Client: This site on a HEAT repeat domain-containing protein from Pseudomonas mixes acidic, basic and small polar side chains with scattered hydrophobic ones, mostly on helices. A binder has to make up for the water it strips from those polar groups. How does a 65-residue minibinder manage that?

Target sequence: MSMYSRFDVCISRYADDEVPTDYWSDVEVVNASGILEEFSDTDWSELLAAVNGKSEFWILRMCESMGSVADERALAVLLDLMFHESETVRYAALDAIRSMTSSGVEAGKCFALIASAIERAKQENNQAGRVSVLNLEHLLTSR

Starting binder sequence: MSAESRSVFERLADEYRAAGRDPEEIRRVFRRFGLEPPEDNEESRREAERILHRAKLFARRELRR

Consultant: We can follow it change by change, comparing each variant with the best design so far. All structures and outcomes here are computed predictions, not measurements.

Client: What happens with R54K, in the binder's third helix?

Consultant: It ranks lower than the starting design and is dropped. Lysine keeps the positive charge but offers fewer hydrogen-bond donors than arginine. Neither design is placed reliably on the target, so contacts cannot explain the difference.

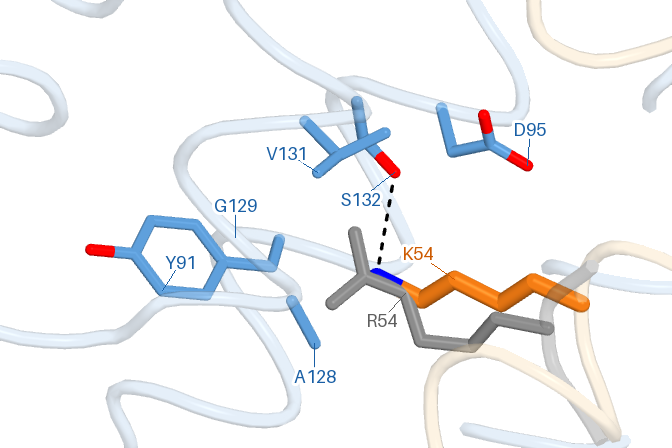
R54K, with the old side chain in gray, the new one in orange and target residues, including Asp95, Val131 and Ser132, in blue. Here and below, any dashes link polar atoms that lie close in one sampled model; a bond that most other predictions lack is treated as absent in the text.

Client: And P23V+R54A, in the second and third helices?

Consultant: The pair is inferior by the score, so the starting design stays. It removes a rigid proline and a charged arginine together, and with no dependable binding geometry before or after, neither change can be singled out.

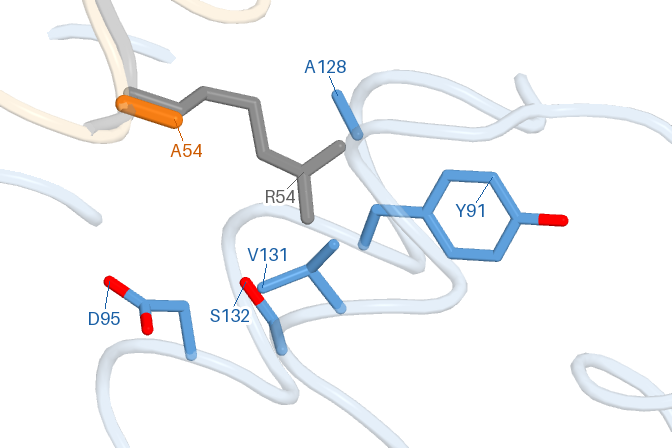
R54A beside target Tyr91, Asp95, Ala128, Val131 and Ser132.

Client: What about F9L, in the first helix?

Consultant: This variant ranks higher and becomes the best design so far. The binder now takes a well-defined position, with its Leu9 resting against target Val131 and Asn135 and making a backbone hydrogen bond to the latter. The smaller, aliphatic side chain probably fits there more easily than a rigid ring.

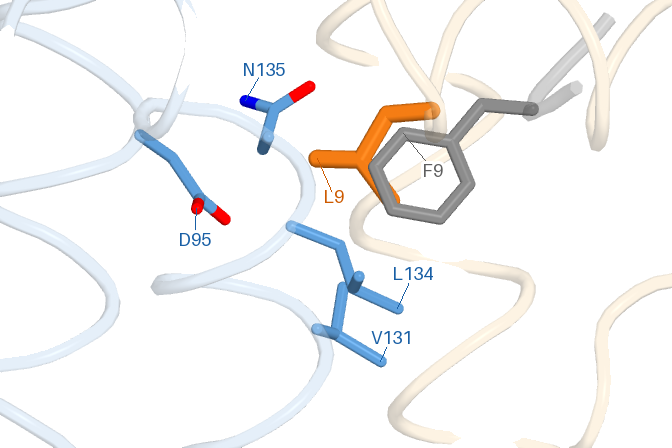
F9L with target Asp95, Val131, Leu134 and Asn135.

Client: How does R50A+R61Q, both in the third helix, compare?

Consultant: The modelled interaction gets weaker. Binder Ala50 still touches target Glu18 but gives up arginine's salt bridge to it and the contact with target Val19. Binder Gln61 preserves the hydrogen bonds to target Ser99 and the Glu64 backbone. Elsewhere, some contacts appear while binder Leu9 loosens. The shrunken side chain at 50 is a plausible cause, but the changes come together, and neither is kept.

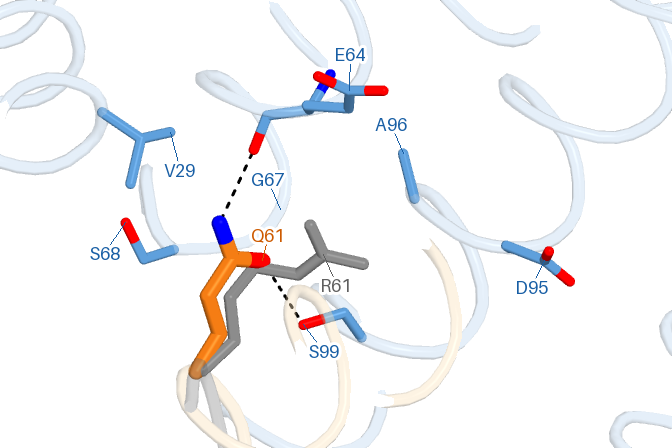
R61Q among target residues including Glu64, Gly67, Ser68 and Ser99.

Client: What does F33Y do in the second helix?

Consultant: It ranks about the same and is not adopted. Binder Phe33 has no lasting target contact, and tyrosine only grazes target Arg130 and Leu134, so the added hydroxyl seems to find little to do.

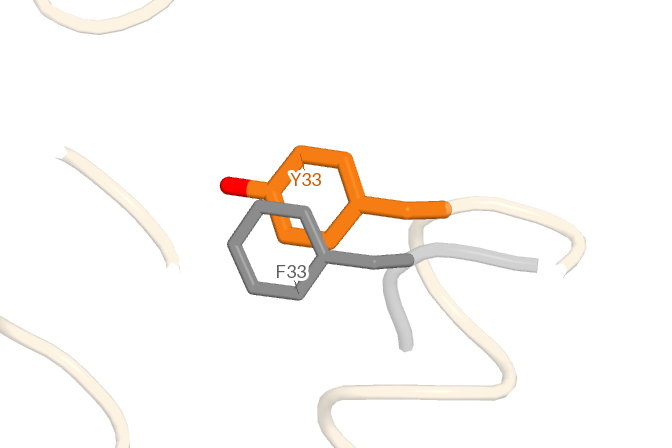
F33Y, with no target residue near enough to draw.

Client: And E36F+F58L, in a loop and the third helix?

Consultant: That variant is less likely to bind, by the model, and is set aside. Binder Glu36 has a backbone hydrogen bond to target Gln127, while binder Phe58 lies against target Arg98 and Ser99. With both replaced, the binder's placement becomes uncertain, and either change could be responsible.

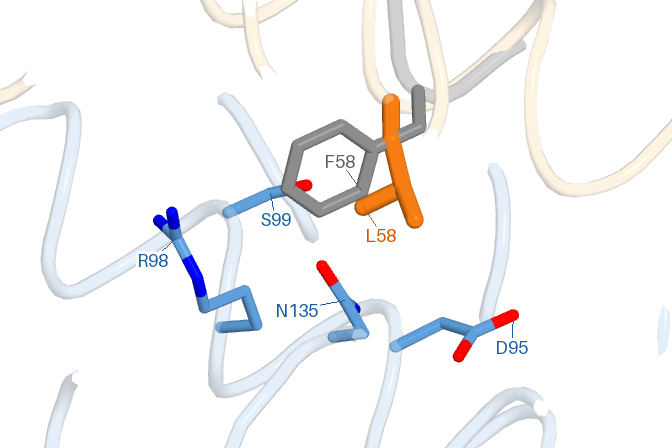
F58L near target Asp95, Arg98, Ser99 and Asn135.

Client: L9I swaps leucine for its isomer. How does it fare?

Consultant: It ranks lower, so leucine stays. Binder Ile9 still meets target Val131 and Asn135, but the backbone hydrogen bonds from binder positions 8 and 9 to Asn135 disappear. Isoleucine branches closer to the backbone, which may disturb the local fit.

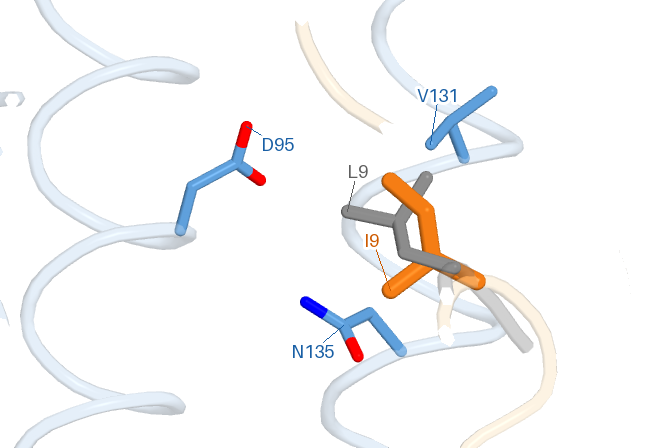
L9I with target Asp95, Val131 and Asn135.

Client: What about R54A by itself, now that the binder carries Leu9?

Consultant: It is far inferior by the score and is rejected. Binder Arg54 forms a salt bridge with target Asp95, hydrogen-bonds to target Ser132 and the Ala128 backbone, and leans on target Val131. Alanine cannot supply that network, and the model no longer settles on a binding arrangement. A need for arginine's branched, multi-donor tip would also fit the earlier lysine result.

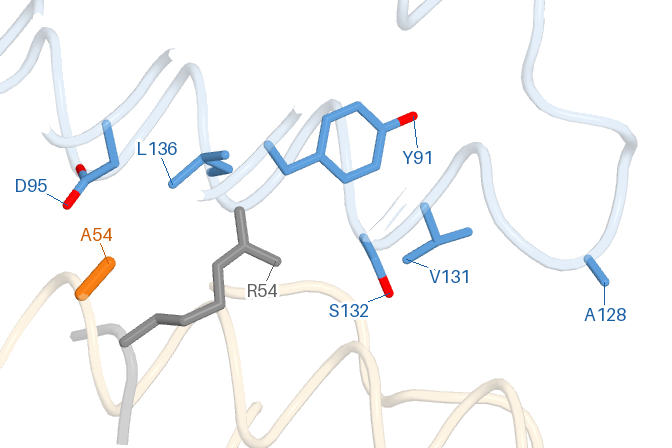
R54A among target residues including Asp95, Ala128, Val131 and Ser132.

Client: And E62N, near the end of the third helix?

Consultant: It ranks far lower, and glutamate stays. Binder Glu62 only brushes target Ser99 and Ser102, yet with asparagine the binder has no reliable placement. Such light contacts do not explain so large a drop.

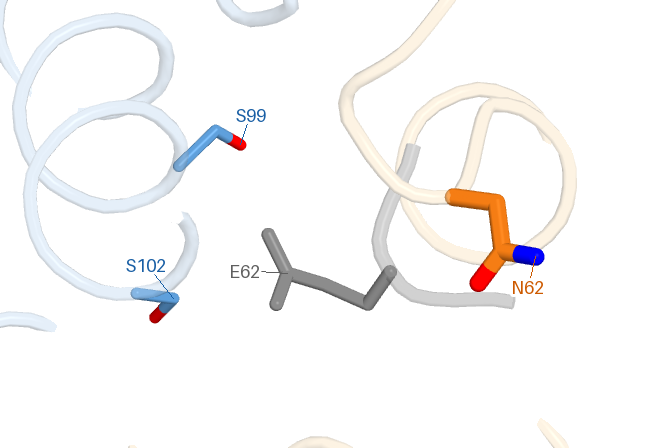
E62N laid onto the earlier design's pose, beside target Ser99 and Ser102.

Client: What comes of R50Y?

Consultant: The modelled interaction gets much stronger, and R50Y joins F9L in the best design so far. Binder Tyr50 loses the salt bridge to target Glu18 but still lies against Glu18 and Val19, and it also reaches target Leu60 and Thr88. Binder His53 gains a hydrogen bond to target Ser25, though a few nearby packing contacts go. A broad ring apparently suits this partly hydrophobic patch better than a charge pair does.

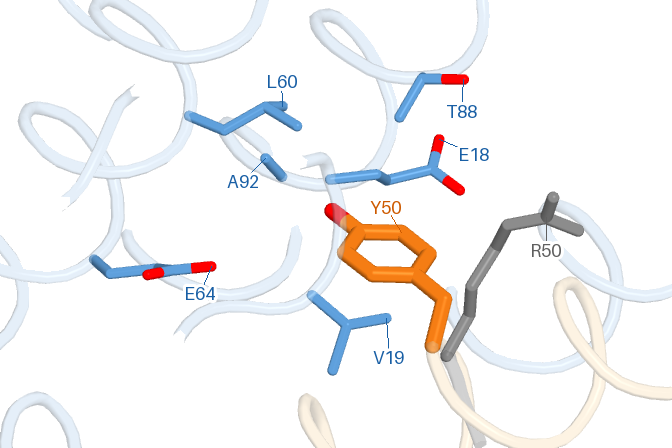
R50Y with target residues including Glu18, Val19, Leu60 and Thr88.

Client: How does L9I behave on this new background?

Consultant: Here it ranks far lower and is again discarded. Binder Ile9 keeps target Asn135 but loses Val131, and binder Glu47 lets go of target Gln127. Since the isomers are equal in size, shape seems to be what matters at position 9.

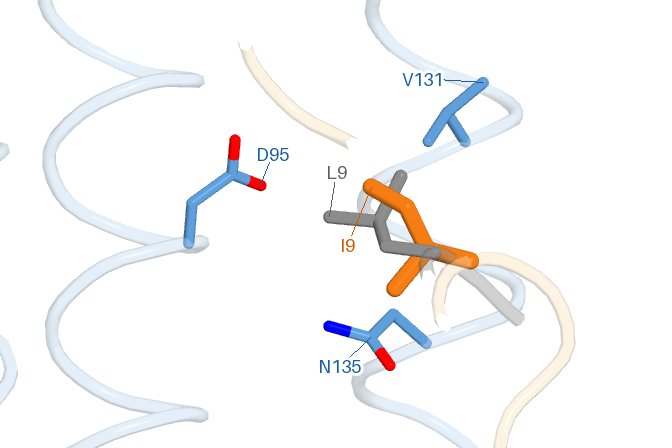
L9I beside target Asp95, Val131 and Asn135.

Client: What about a hydrophobic residue at 62, with E62L?

Consultant: By the model, it is much less likely to bind, so it is not kept. Leucine loses the faint contacts with target Ser99 and Ser102, which hardly accounts for the result. Both replacements at 62 remove a negative charge, so glutamate may help by balancing the arginines around it on the binder.

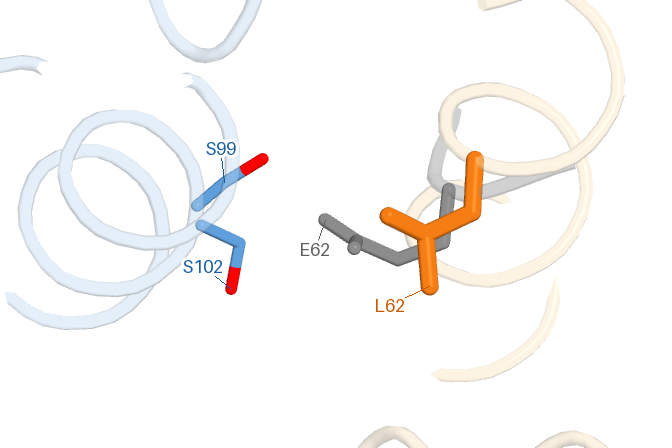
E62L near target Ser99 and Ser102.

Client: And E36D+H53Y, in the loop and the third helix?

Consultant: This pair is superior by the score, and both changes carry forward. Binder Asp36 retains the backbone hydrogen bond to target Gln127, sits against that residue and adds a salt bridge to target Arg130. Binder Tyr53 keeps histidine's contacts with target Pro20 and Glu64, adds Val19, and hydrogen-bonds to Trp24 in place of Ser25. Binder Leu57 regains target Ser25 and Val29, while binder Arg46 loses a salt bridge to target Asp17. Both changes look useful, but their shares cannot be separated.

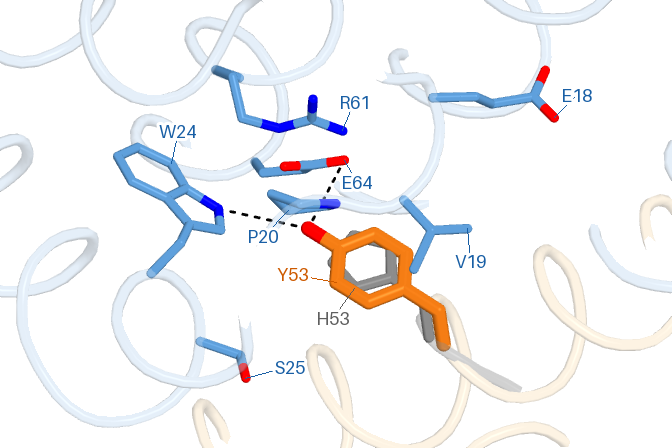
H53Y among target residues including Val19, Pro20, Trp24, Ser25 and Glu64.

Client: What does F58L do alone?

Consultant: The modelled interaction gets much weaker, so phenylalanine stays. Its ring covers target Arg98 and Ser99, whereas leucine only skims target Ser99 and Asn135. Hydrogen bonds also vanish from binder Val8 and Leu9 to target Asn135, and from binder Glu62 to target Ser99. The ring probably fills a space that steadies its neighbours.

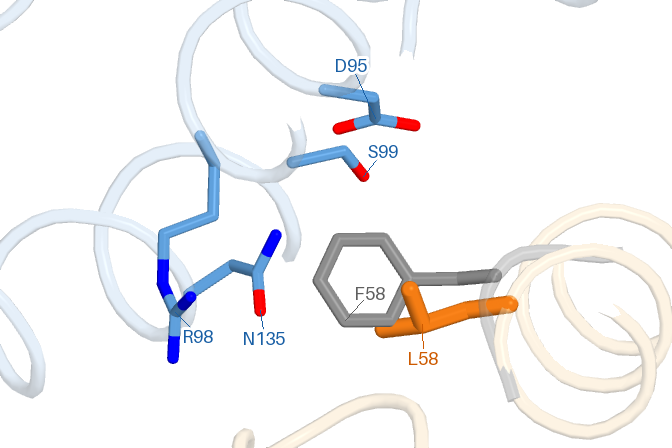
F58L with target Asp95, Arg98, Ser99 and Asn135.

Client: And N41D, in the loop before the third helix?

Consultant: The ranking is essentially unchanged, and the change is left out. Neither residue holds a steady contact with the target, which may be why the added charge matters little.

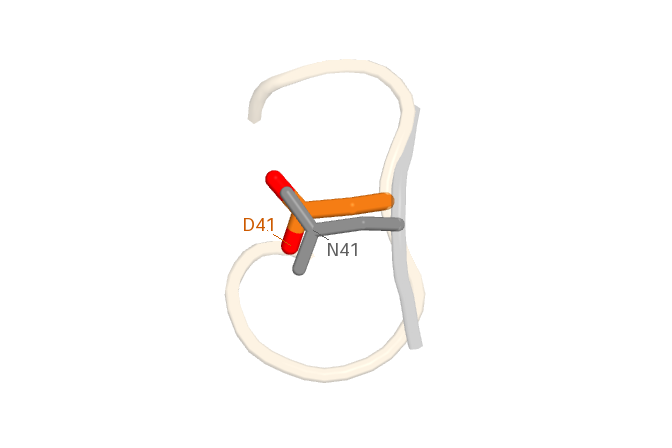
N41D, with no target residue within drawing range.

Client: How about F33Y+R65K, which also alters the binder's C-terminal residue?

Consultant: It is about level by the score, so neither change is taken up. Binder position 33 grazes target Leu134 either way. Binder Lys65 trades arginine's packing against target Ser102 and Ser103 for hydrogen bonds to Ser103 and the Ser99 backbone, and binder Glu62 gains one to target Ser102. Such bonds may do little more than replace bonds to water.

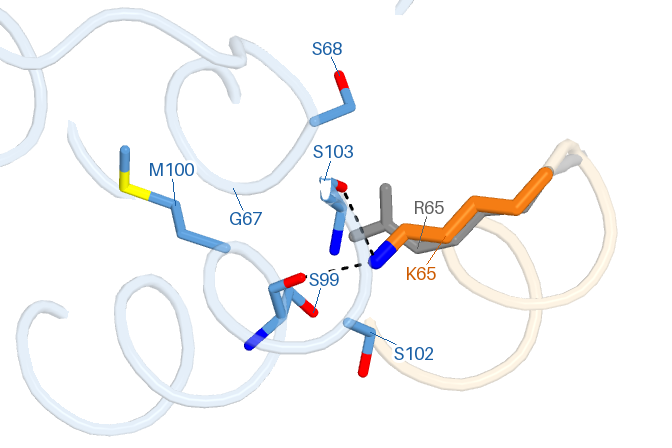
R65K beside target residues including Ser99, Ser102 and Ser103.

Client: What happens with L35R, in the loop after the second helix?

Consultant: It ranks far lower and is dropped. Binder Leu35 nestles against target Gln127 and Val131, and with arginine there the model cannot place the binder with confidence. Pressing a long, charged side chain against a valine is probably costly.

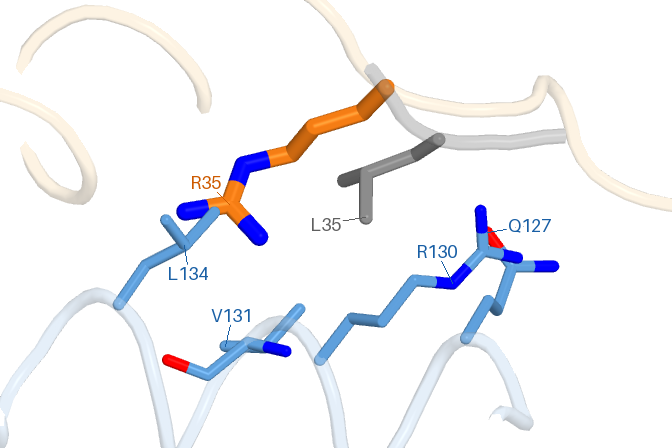
L35R laid onto the earlier design's pose, with target Gln127, Arg130, Val131 and Leu134.

Client: And R32H+F33Y, side by side in the second helix?

Consultant: This variant is inferior by the score and is not kept. Binder position 32 stays without a steady target contact and position 33 still just brushes target Leu134, so the contacts offer no explanation. F33Y makes little difference in earlier variants, which points tentatively to R32H.

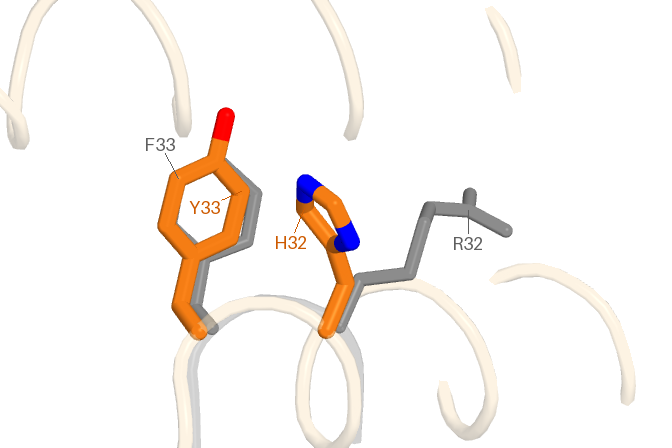
R32H+F33Y, with no target residue close enough to show.

Client: What about R46H+E49P, early in the third helix?

Consultant: Binding is much less likely, by the model. Binder Arg46 has no steady target contact and binder Glu49 only skims target Val19, yet the variant loses its defined placement. Proline lacks the backbone NH that a helix needs and may distort this one, though its effect is not isolated from that of R46H.

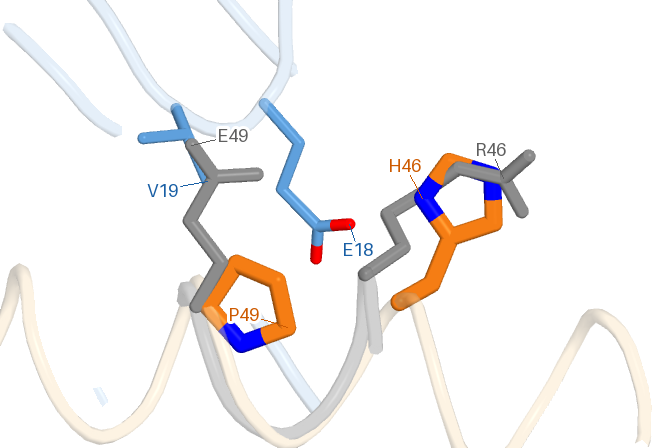
R46H+E49P near target Glu18 and Val19.

Client: Which design comes out best overall?

Consultant: The one carrying F9L+E36D+R50Y+H53Y. It ranks far higher than the start, and its interface is predicted with confidence.

Its sequence: MSAESRSVLERLADEYRAAGRDPEEIRRVFRRFGLDPPEDNEESRREAEYILYRAKLFARRELRR

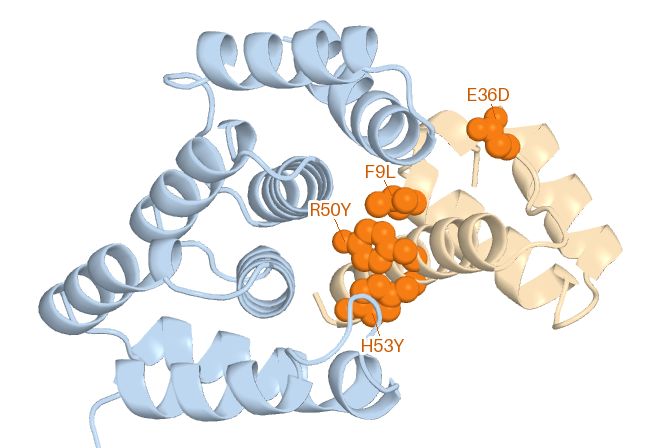
The whole final complex, with the target in pale blue, the binder in pale orange and the side chains that differ from the start as orange spheres.

Client: So what does this target want from a binder?

Consultant: The predictions favor a third helix that combines aromatic rings with well-placed charges. Binder Arg54 pairs with target Asp95, and binder Phe58 covers target Arg98 and Ser99. Binder Tyr50 spreads over target Glu18, Val19 and Thr88, while binder Tyr53 both packs and hydrogen-bonds around target Pro20, Trp24 and Glu64. Binder Lys56 and Arg60 form salt bridges with target Asp22 and Asp26, and binder Leu57 and Arg61 add packing near target Glu64, although no variant isolates these four.

Around target Val131, the predictions favor leucine at binder positions 9 and 35. Nearby, binder Asp36 pairs with target Arg130, but its benefit is seen only together with H53Y. Glutamate is preferred at binder position 62 despite its modest contact, whereas positions 33, 41 and 65 appear to tolerate conservative changes.

The predictions argue against replacing binder Arg54, shrinking Phe58, neutralizing Glu62, putting isoleucine or phenylalanine at 9 or arginine at 35 and, less certainly, placing proline in the third helix.